Biochemist: The target's only cysteine lies in the binding site, among strands rich in aromatic residues. The protein is pyrimidine/purine nucleoside phosphorylase from Enterobacteriaceae: MLQSNEYFSGKVKSIGFTSSSTGRASVGVMEPGEYTFGTAQPEEMTVISGALHVLLPGETEWKTYEAGQLFNVPGHSEFHLQVADTTTYLCRYL

The starting design is a 63-residue minibinder: PKPVIMSEEEYREREEEFARIAEEEFGVSREAAVRAFRALRRMNVAIAREHIRAFIRRIFGLQ

A model of the two together, with the target as the first chain:
């Protein structure tokens, strides 16, 4: 079953799903802005188009991830994103 | 991932911590720090305690 999500007054939208190739996953789009997200379980975030400027748990510097790059977020954690231009991503729940 | 939601009390406590660190460690006036924090809050940014310094550096162009 596809699950539609909308956050931040429509500036972030995602569709949750499960497939054999991804397991539990979401694909989404983020408009320009700054966002704080949290995790229950560990997650793998892959940038599909655009870029995410990311501040991860336990880190003190922002890092930029572009199309084709990925980063992992520990479970039960919070991370920050800065988006300069509309960006798309895949999130896998691990 | 899901958006972080902080309570009104958590935001007040984080604002005070943010302003204190900005003034004491970076020499940024408390008034400027509070304005910056509230601008981020209006955009629903919930600054984690461990990241306060990273936000101050980025916002005020500091090292």
């Amino acid at each position: 079953m596809l699950q539609s999500n909308e956050y931040f007054s429509g500036k972030v939208k995602s569709i949750g799903f499960t497939s054999s190739s991804t397991g539990r996953a979401s694909v989404g789009v983020m408009e320009p802005g700054e966002y704080t997200f949290g995790t229950a379980q560990p997650e793998e975030m892959t940038v599909i188009s655009g870029a995410l400027h990311v501040l991860l748990p336990g880190e003190t510097e922002w890092k930029t991830y572009e199309a084709g790059q990925l980063f992992n977020v520990p479970g039960h954690s919070e991370f920050h994103l800065q988006v300069a231009d509309t960006t798309t991503y895949l999130c896998r729940y691990l | 991932p899901k958006p972080v939601i902080m309570s009104e009390e958590e935001y007040r406590e984080r604002e005070e911590e943010f302003a204190r660190i900005a003034e004491e460690e970076f020499g940024v006036s408390r008034e400027a720090a509070v304005r910056a924090f509230r601008a981020l809050r209006r955009m629903n940014v919930a600054i984690a305690r461990e990241h306060i310094r990273a936000f101050i550096r980025r916002i005020f162009g500091l090292q």

Structural biologist: Every structure and change in binding here is computed, not measured. Each round makes swaps in the template, the best design so far.

Biochemist: Binder Met43 touches target Glu34, while His51, in a binder loop, hydrogen-bonds to target His80 and the backbone of Leu56 and Glu59. Is M43K+H51L likely to reinforce the interaction?

Structural biologist: No, likely undermined badly, with no reliable pose. Leucine cannot make those side-chain hydrogen bonds, though either swap could be responsible.

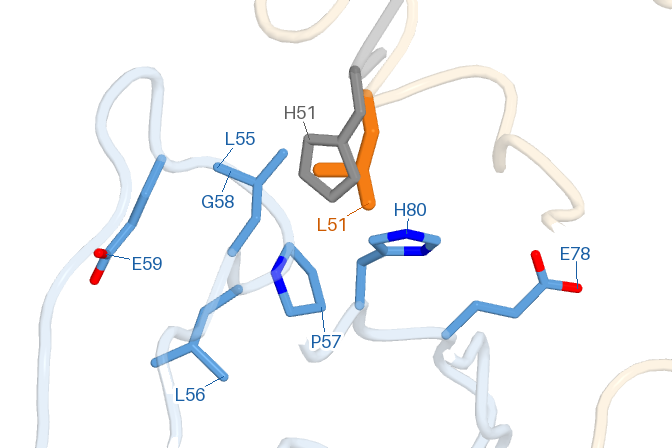
H51L near target Leu56, Glu59 and His80, with the old side chain gray, the new orange and target residues blue. Each close-up shows one of several predicted models, with close polar atoms joined by dashes; the text counts only contacts that most of the models share.

Biochemist: Binder Ala46 rests on target Thr36 and bonds to it through its backbone; Arg57 grazes target Thr60. Is A46R+R57F an improvement?

Structural biologist: No, a large predicted step backward, without a trustworthy pose. Arginine may be too bulky for alanine's place.

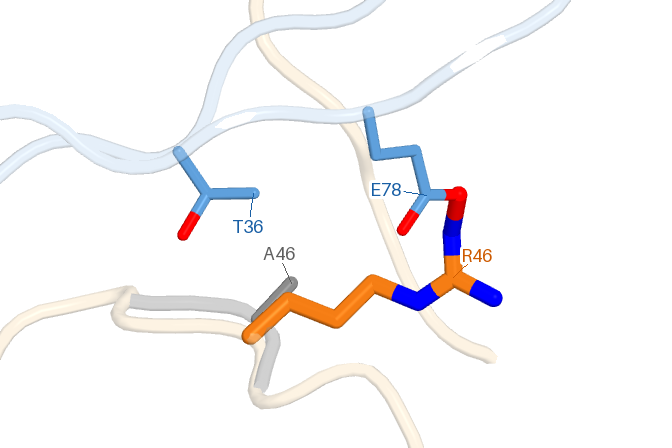
A46R beside target Thr36 and Glu78.

Biochemist: Binder Ala48 skims target Glu78 and His80, and Ala54, in helix 3, meets target Leu55. Which way, if any, would A48S+A54S move binding?

Structural biologist: Upward, by prediction, so both swaps enter the template. Ser48 hydrogen-bonds to target His80, and Ser54 to target Thr60's backbone. Binder Asn44 also gains a backbone bond to target Thr36. Small hydroxyls seem to reach nearby polar partners without crowding, though their separate contributions are unknown.

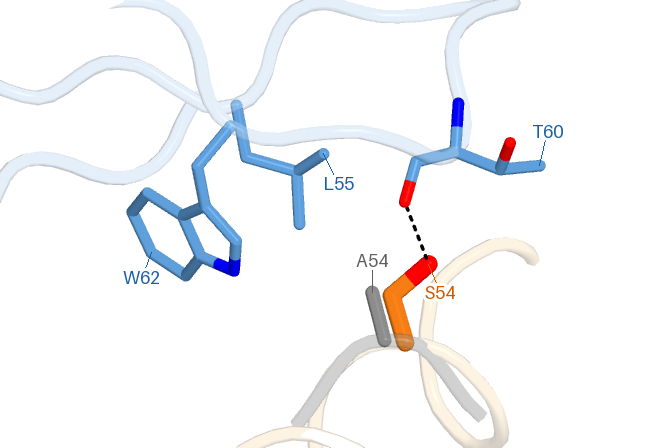
A54S among target Leu55, Thr60 and Trp62.

Biochemist: Binder Val4 lies against target Thr36, Phe37 and Glu78, and Val45 against target Glu34. If built, would V4H+V45R beat the template?

Structural biologist: Probably not; it is predicted to fall far short. Arg45 forms a salt bridge with target Glu34, but the binder's Asn44 and Ala46 lose contacts with target Thr36. Accommodating arginine may disturb that loop, or histidine may suit position 4 poorly.

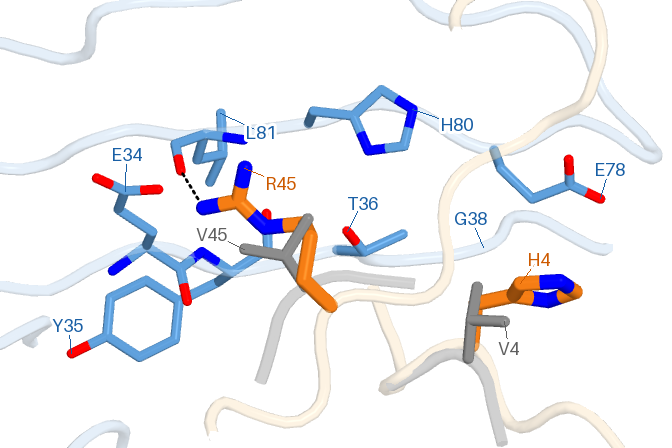
V45R and V4H around target Glu34, Thr36 and Glu78.

Biochemist: Binder Ser48 bonds to target His80, and Phe55, in helix 3, nestles against target Trp62 and His80. What does S48Y+F55L do to affinity?

Structural biologist: It lowers predicted affinity sharply, leaving the placement uncertain. Tyrosine may crowd the loop, while leucine offers the target's rings no aromatic face.

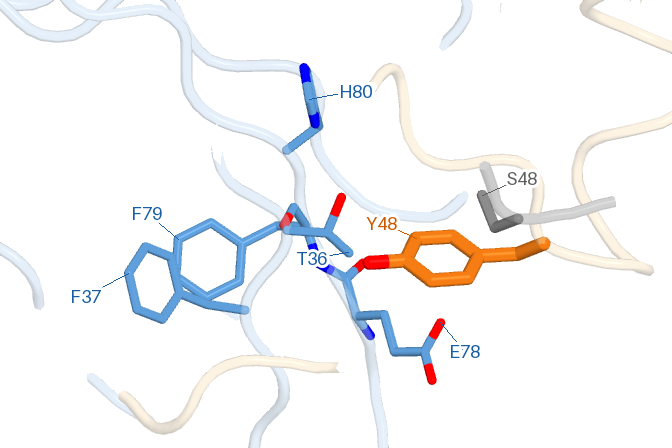
S48Y near target Glu78 and His80.

Biochemist: Binder Pro1 sits in a pocket of target Phe37, Glu43, Met45, Phe79 and Cys91. Binder Arg58 pairs with target Glu34 and touches Trp62 and Gln82. Is P1H+R58S likely to reinforce binding?

Structural biologist: No, the prediction has it undermined. His1 adds hydrogen bonds to target Glu43 and Tyr89, but Ser58 gives up the salt bridge, which may outweigh them.

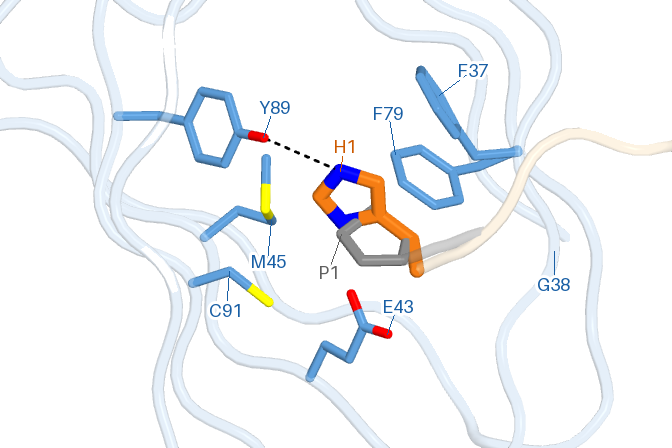
P1H among target Phe37, Glu43, Tyr89 and Cys91.

Biochemist: Is P1V+V4N an improvement? It changes that pocket proline and the binder's valine beside target Thr36.

Structural biologist: No, a big step backward in the model. Val1 reaches target Tyr93 but leaves Glu43 and Cys91, suggesting a poorer fit than proline's ring. Binder Asn4 keeps the old contacts, although it is more polar.

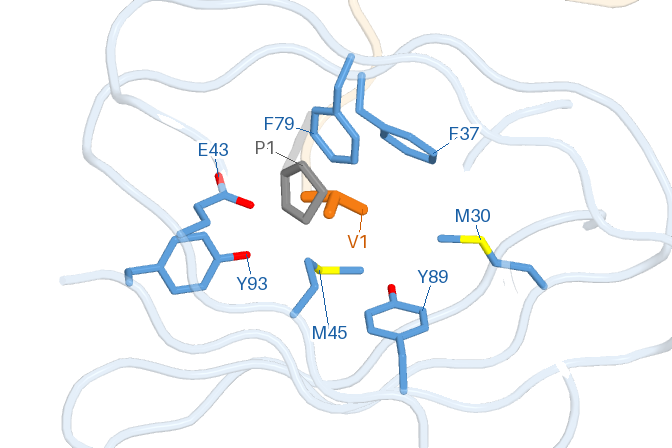
P1V with target Phe37, Met45, Phe79 and Tyr93.

Biochemist: Binder Tyr11, in helix 1, has no lasting target contact; Met43, in helix 2, leans on target Glu34. Where would Y11W+M43R move binding?

Structural biologist: Upward, as computed, and both are kept. Arg43 makes a salt bridge with target Glu34, plausibly suiting an acid better than methionine does. Trp11 still makes no steady contact, but could help within the binder.

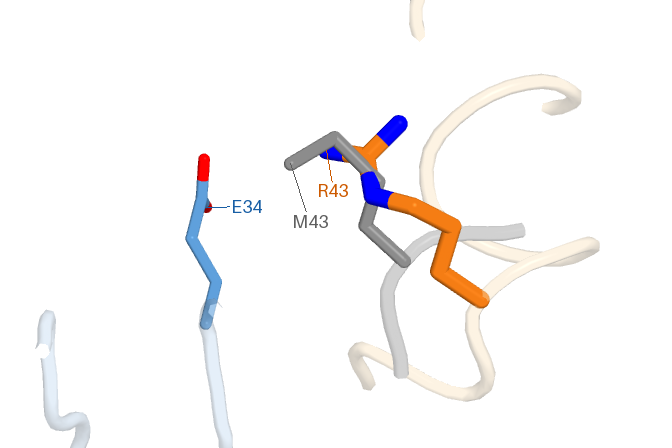
M43R beside target Glu34.

Biochemist: Binder Lys2 pairs backbones with target Gly38. Binder Glu50 touches target Pro57 and hydrogen-bonds to Gly58's backbone. Would K2L+E50H, once built, beat the template?

Structural biologist: Probably not; expect it to fall well short. Leu2 keeps its backbone bond and adds target Tyr7, but His50 lets go of the target's loop, perhaps the costlier change.

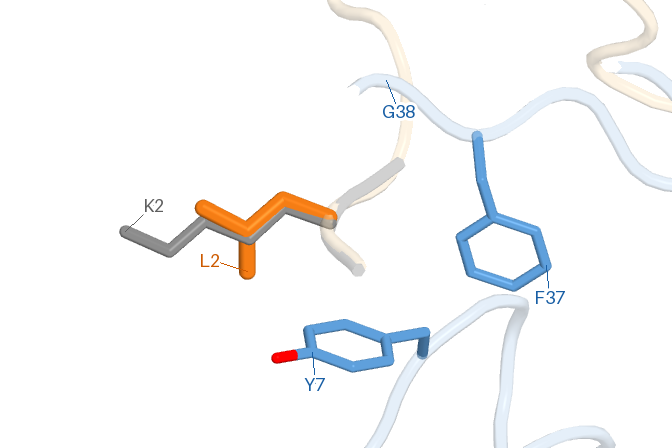
K2L near target Tyr7 and Gly38.

Biochemist: Binder Pro3 tucks against target Tyr7, Phe8 and Phe37, the last shared with binder Val4. What does P3Y+V4H do to affinity?

Structural biologist: Modelled affinity drops steeply. Both positions lose target Phe37, and the backbone bond to target Thr36 goes. Larger rings may lift this segment away.

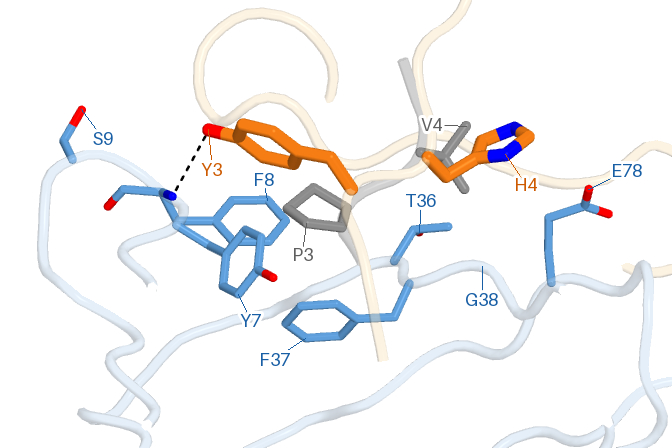
V4H and P3Y by target Tyr7, Phe8, Thr36 and Phe37.

Biochemist: Binder Asn44 touches target Phe8, and Phe55 meets target Leu55, Trp62 and His80. Is N44Y+F55L likely to reinforce the interaction?

Structural biologist: No, it is predicted to be severely undermined, and no dependable pose emerges. That is another setback involving F55L, though again it has company.

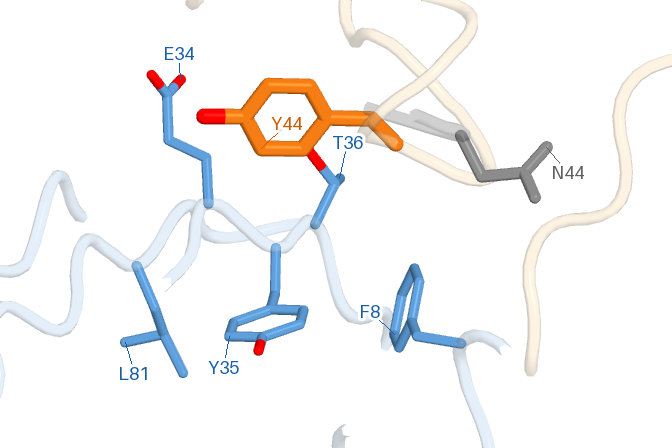
N44Y laid onto the earlier design's pose, near target Phe8 and Thr36.

Biochemist: Is P1H+K2V an improvement, replacing the binder's pocket proline and its lysine alongside target Gly38?

Structural biologist: No, a major predicted step backward. His1 contacts the pocket and Val2 retains the backbone bond, yet the pose shifts. The contacts alone don't explain the loss.

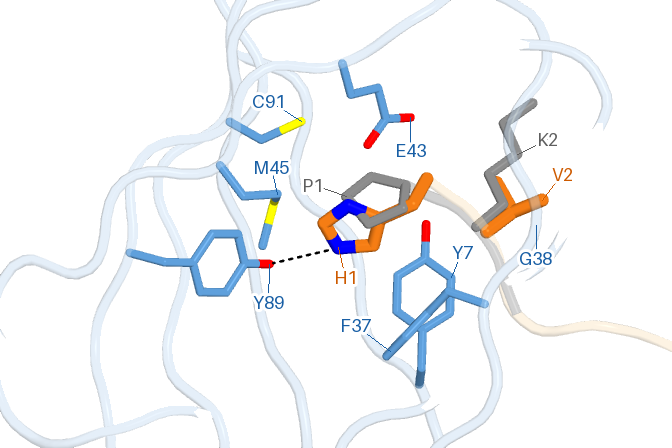
P1H and K2V near target Phe37, Gly38 and Glu43.

Biochemist: Binder His51 bonds to the target's loop backbone, and Arg58 to target Glu34. In what direction would H51M+R58N move binding?

Structural biologist: Far downward, by prediction, with no convincing pose. Methionine lacks histidine's ring nitrogens and asparagine lacks arginine's charge, so both attachments may be lost.

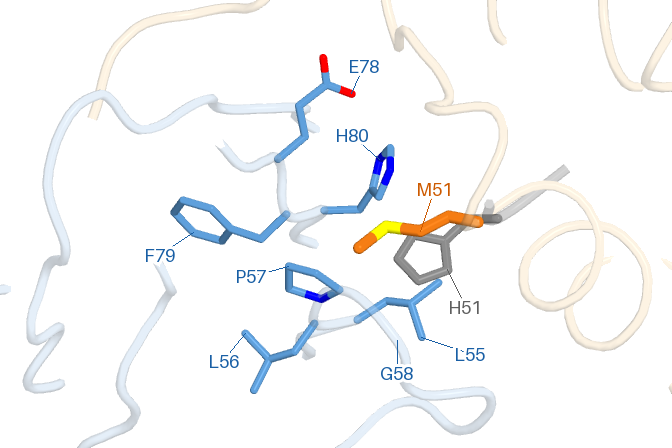
H51M beside target Leu55, Leu56 and His80.

Biochemist: P1K+K2T also alters the binder's tip, at the pocket and target Gly38. Assuming it were built, would it beat the template?

Structural biologist: Probably not; it computes as far weaker and cannot be placed reliably. A long, charged lysine plausibly suits that largely hydrophobic pocket poorly.

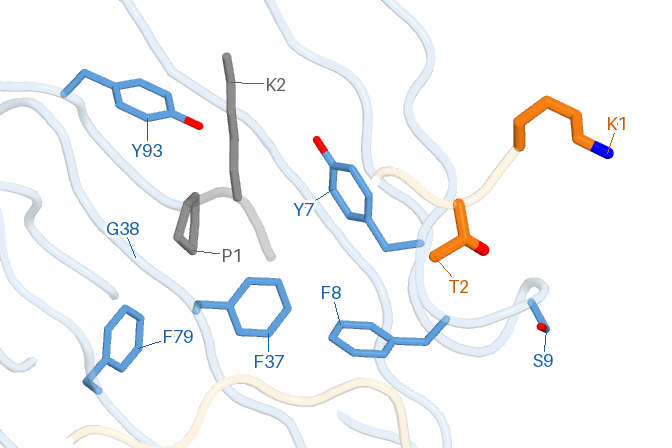
P1K and K2T laid onto the earlier design's pose, near target Phe37, Gly38 and Phe79.

Biochemist: Binder Pro3 sits against the target's aromatic rings, and Arg43 pairs with target Glu34. What does P3I+R43E do to affinity?

Structural biologist: It greatly lowers expected affinity, and the pose is unresolved. Glutamate would likely repel target Glu34, while losing proline could loosen the binder's tip.

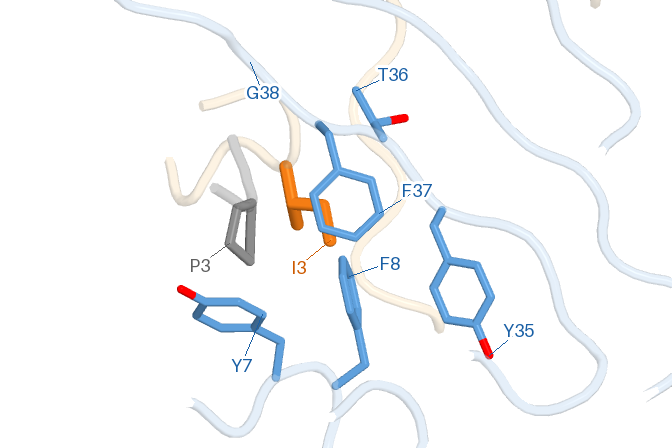
P3I laid onto the earlier design's pose, by target Tyr7, Phe8 and Phe37.

Biochemist: With binder Asn44 on target Phe8 and Phe55 on target Trp62 and His80, is N44I+F55S likely to reinforce binding?

Structural biologist: No, modelled binding is heavily undermined, without a credible pose. Serine probably leaves a gap where the ring was, and isoleucine may add trouble.

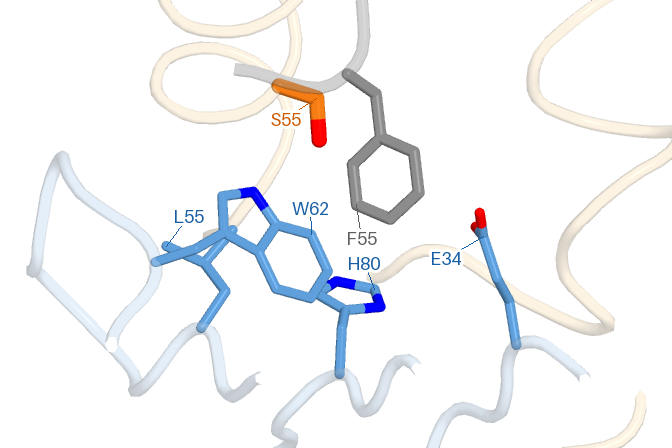
F55S among target Leu55, Trp62 and His80.

Biochemist: Binder Leu40, in helix 2, just brushes target Glu34, while Asn44 meets target Phe8. Is L40A+N44L an improvement?

Structural biologist: No, a long step backward, as predicted here. Ala40 makes no lasting contact, and Leu44 trades target Phe8 for Glu34. Asparagine may help shape the binder's loop, or alanine may leave its helix underpacked.

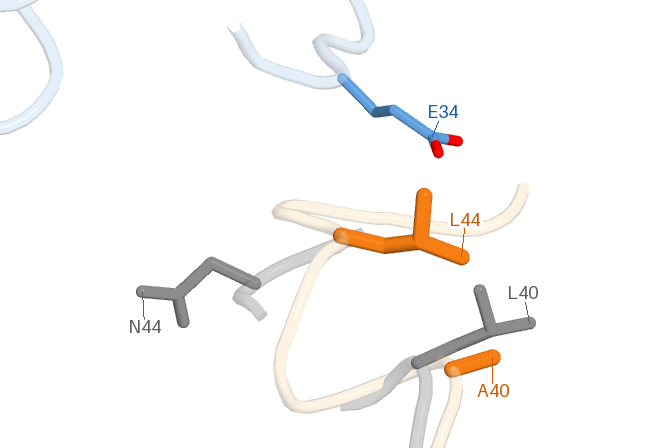
N44L and L40A near target Glu34, with the old binder laid onto the new pose.

Biochemist: Binder Ser54 bonds to target Thr60's backbone, and Leu40 skirts target Glu34. Which way would L40Y+S54V move binding?

Structural biologist: Upward in the prediction, making this the template. Val54 exchanges the hydrogen bond for packing against target Leu55 and Thr60, which may suit that partly nonpolar patch. Tyr40 hardly reaches target Glu34. Binder Arg14 gains a salt bridge with target Glu78, although the bonds from binder Val4 to target Thr36 and binder His51 to target His80 disappear. Neither swap can take sole credit.

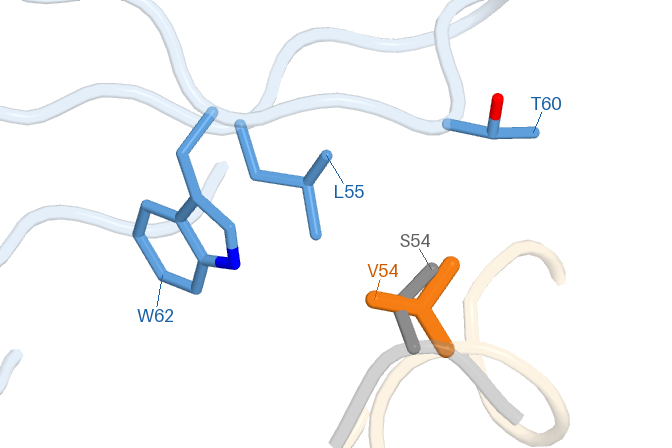
S54V among target Leu55, Thr60 and Trp62.

Biochemist: Which design is best overall?

Structural biologist: That one, carrying Y11W+L40Y+M43R+A48S+A54V, is predicted to bind far better than the start: PKPVIMSEEEWREREEEFARIAEEEFGVSREAAVRAFRAYRRRNVAISREHIRVFIRRIFGLQ

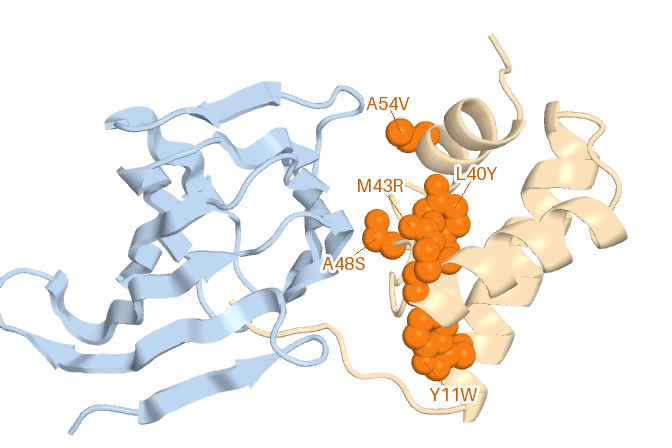
The final complex, with the target pale blue, the binder pale orange and side chains that differ from the start as orange spheres.

Biochemist: So what does this target want from a binder?

Structural biologist: The swaps came in pairs, so individual preferences are inferences. The predictions favor a compact tip: Pro1 in the pocket containing target Cys91, Pro3 and Val4 against target Phe37, and position 2 pairing backbones with target Gly38. They favor positive charge opposite the acids, with binder Arg43 and Arg58 at target Glu34 and binder Arg14 at target Glu78.

In the binder's loop, they favor keeping Asn44, Val45 and the small Ala46, with Ser48 hydrogen-bonding to target His80 and with Glu50 and His51 holding the target's loop backbone. On helix 3, they favor a modest nonpolar side chain at 54 and an aromatic ring at 55 against target Trp62.

They disfavor replacing the tip's prolines, crowding small interface positions, putting hydrophobic residues at binder positions 44 or 51, shrinking binder Phe55, and facing target Glu34 with another acid. Extra contacts alone are a poor guide, since several variants gain them while predicted binding falls.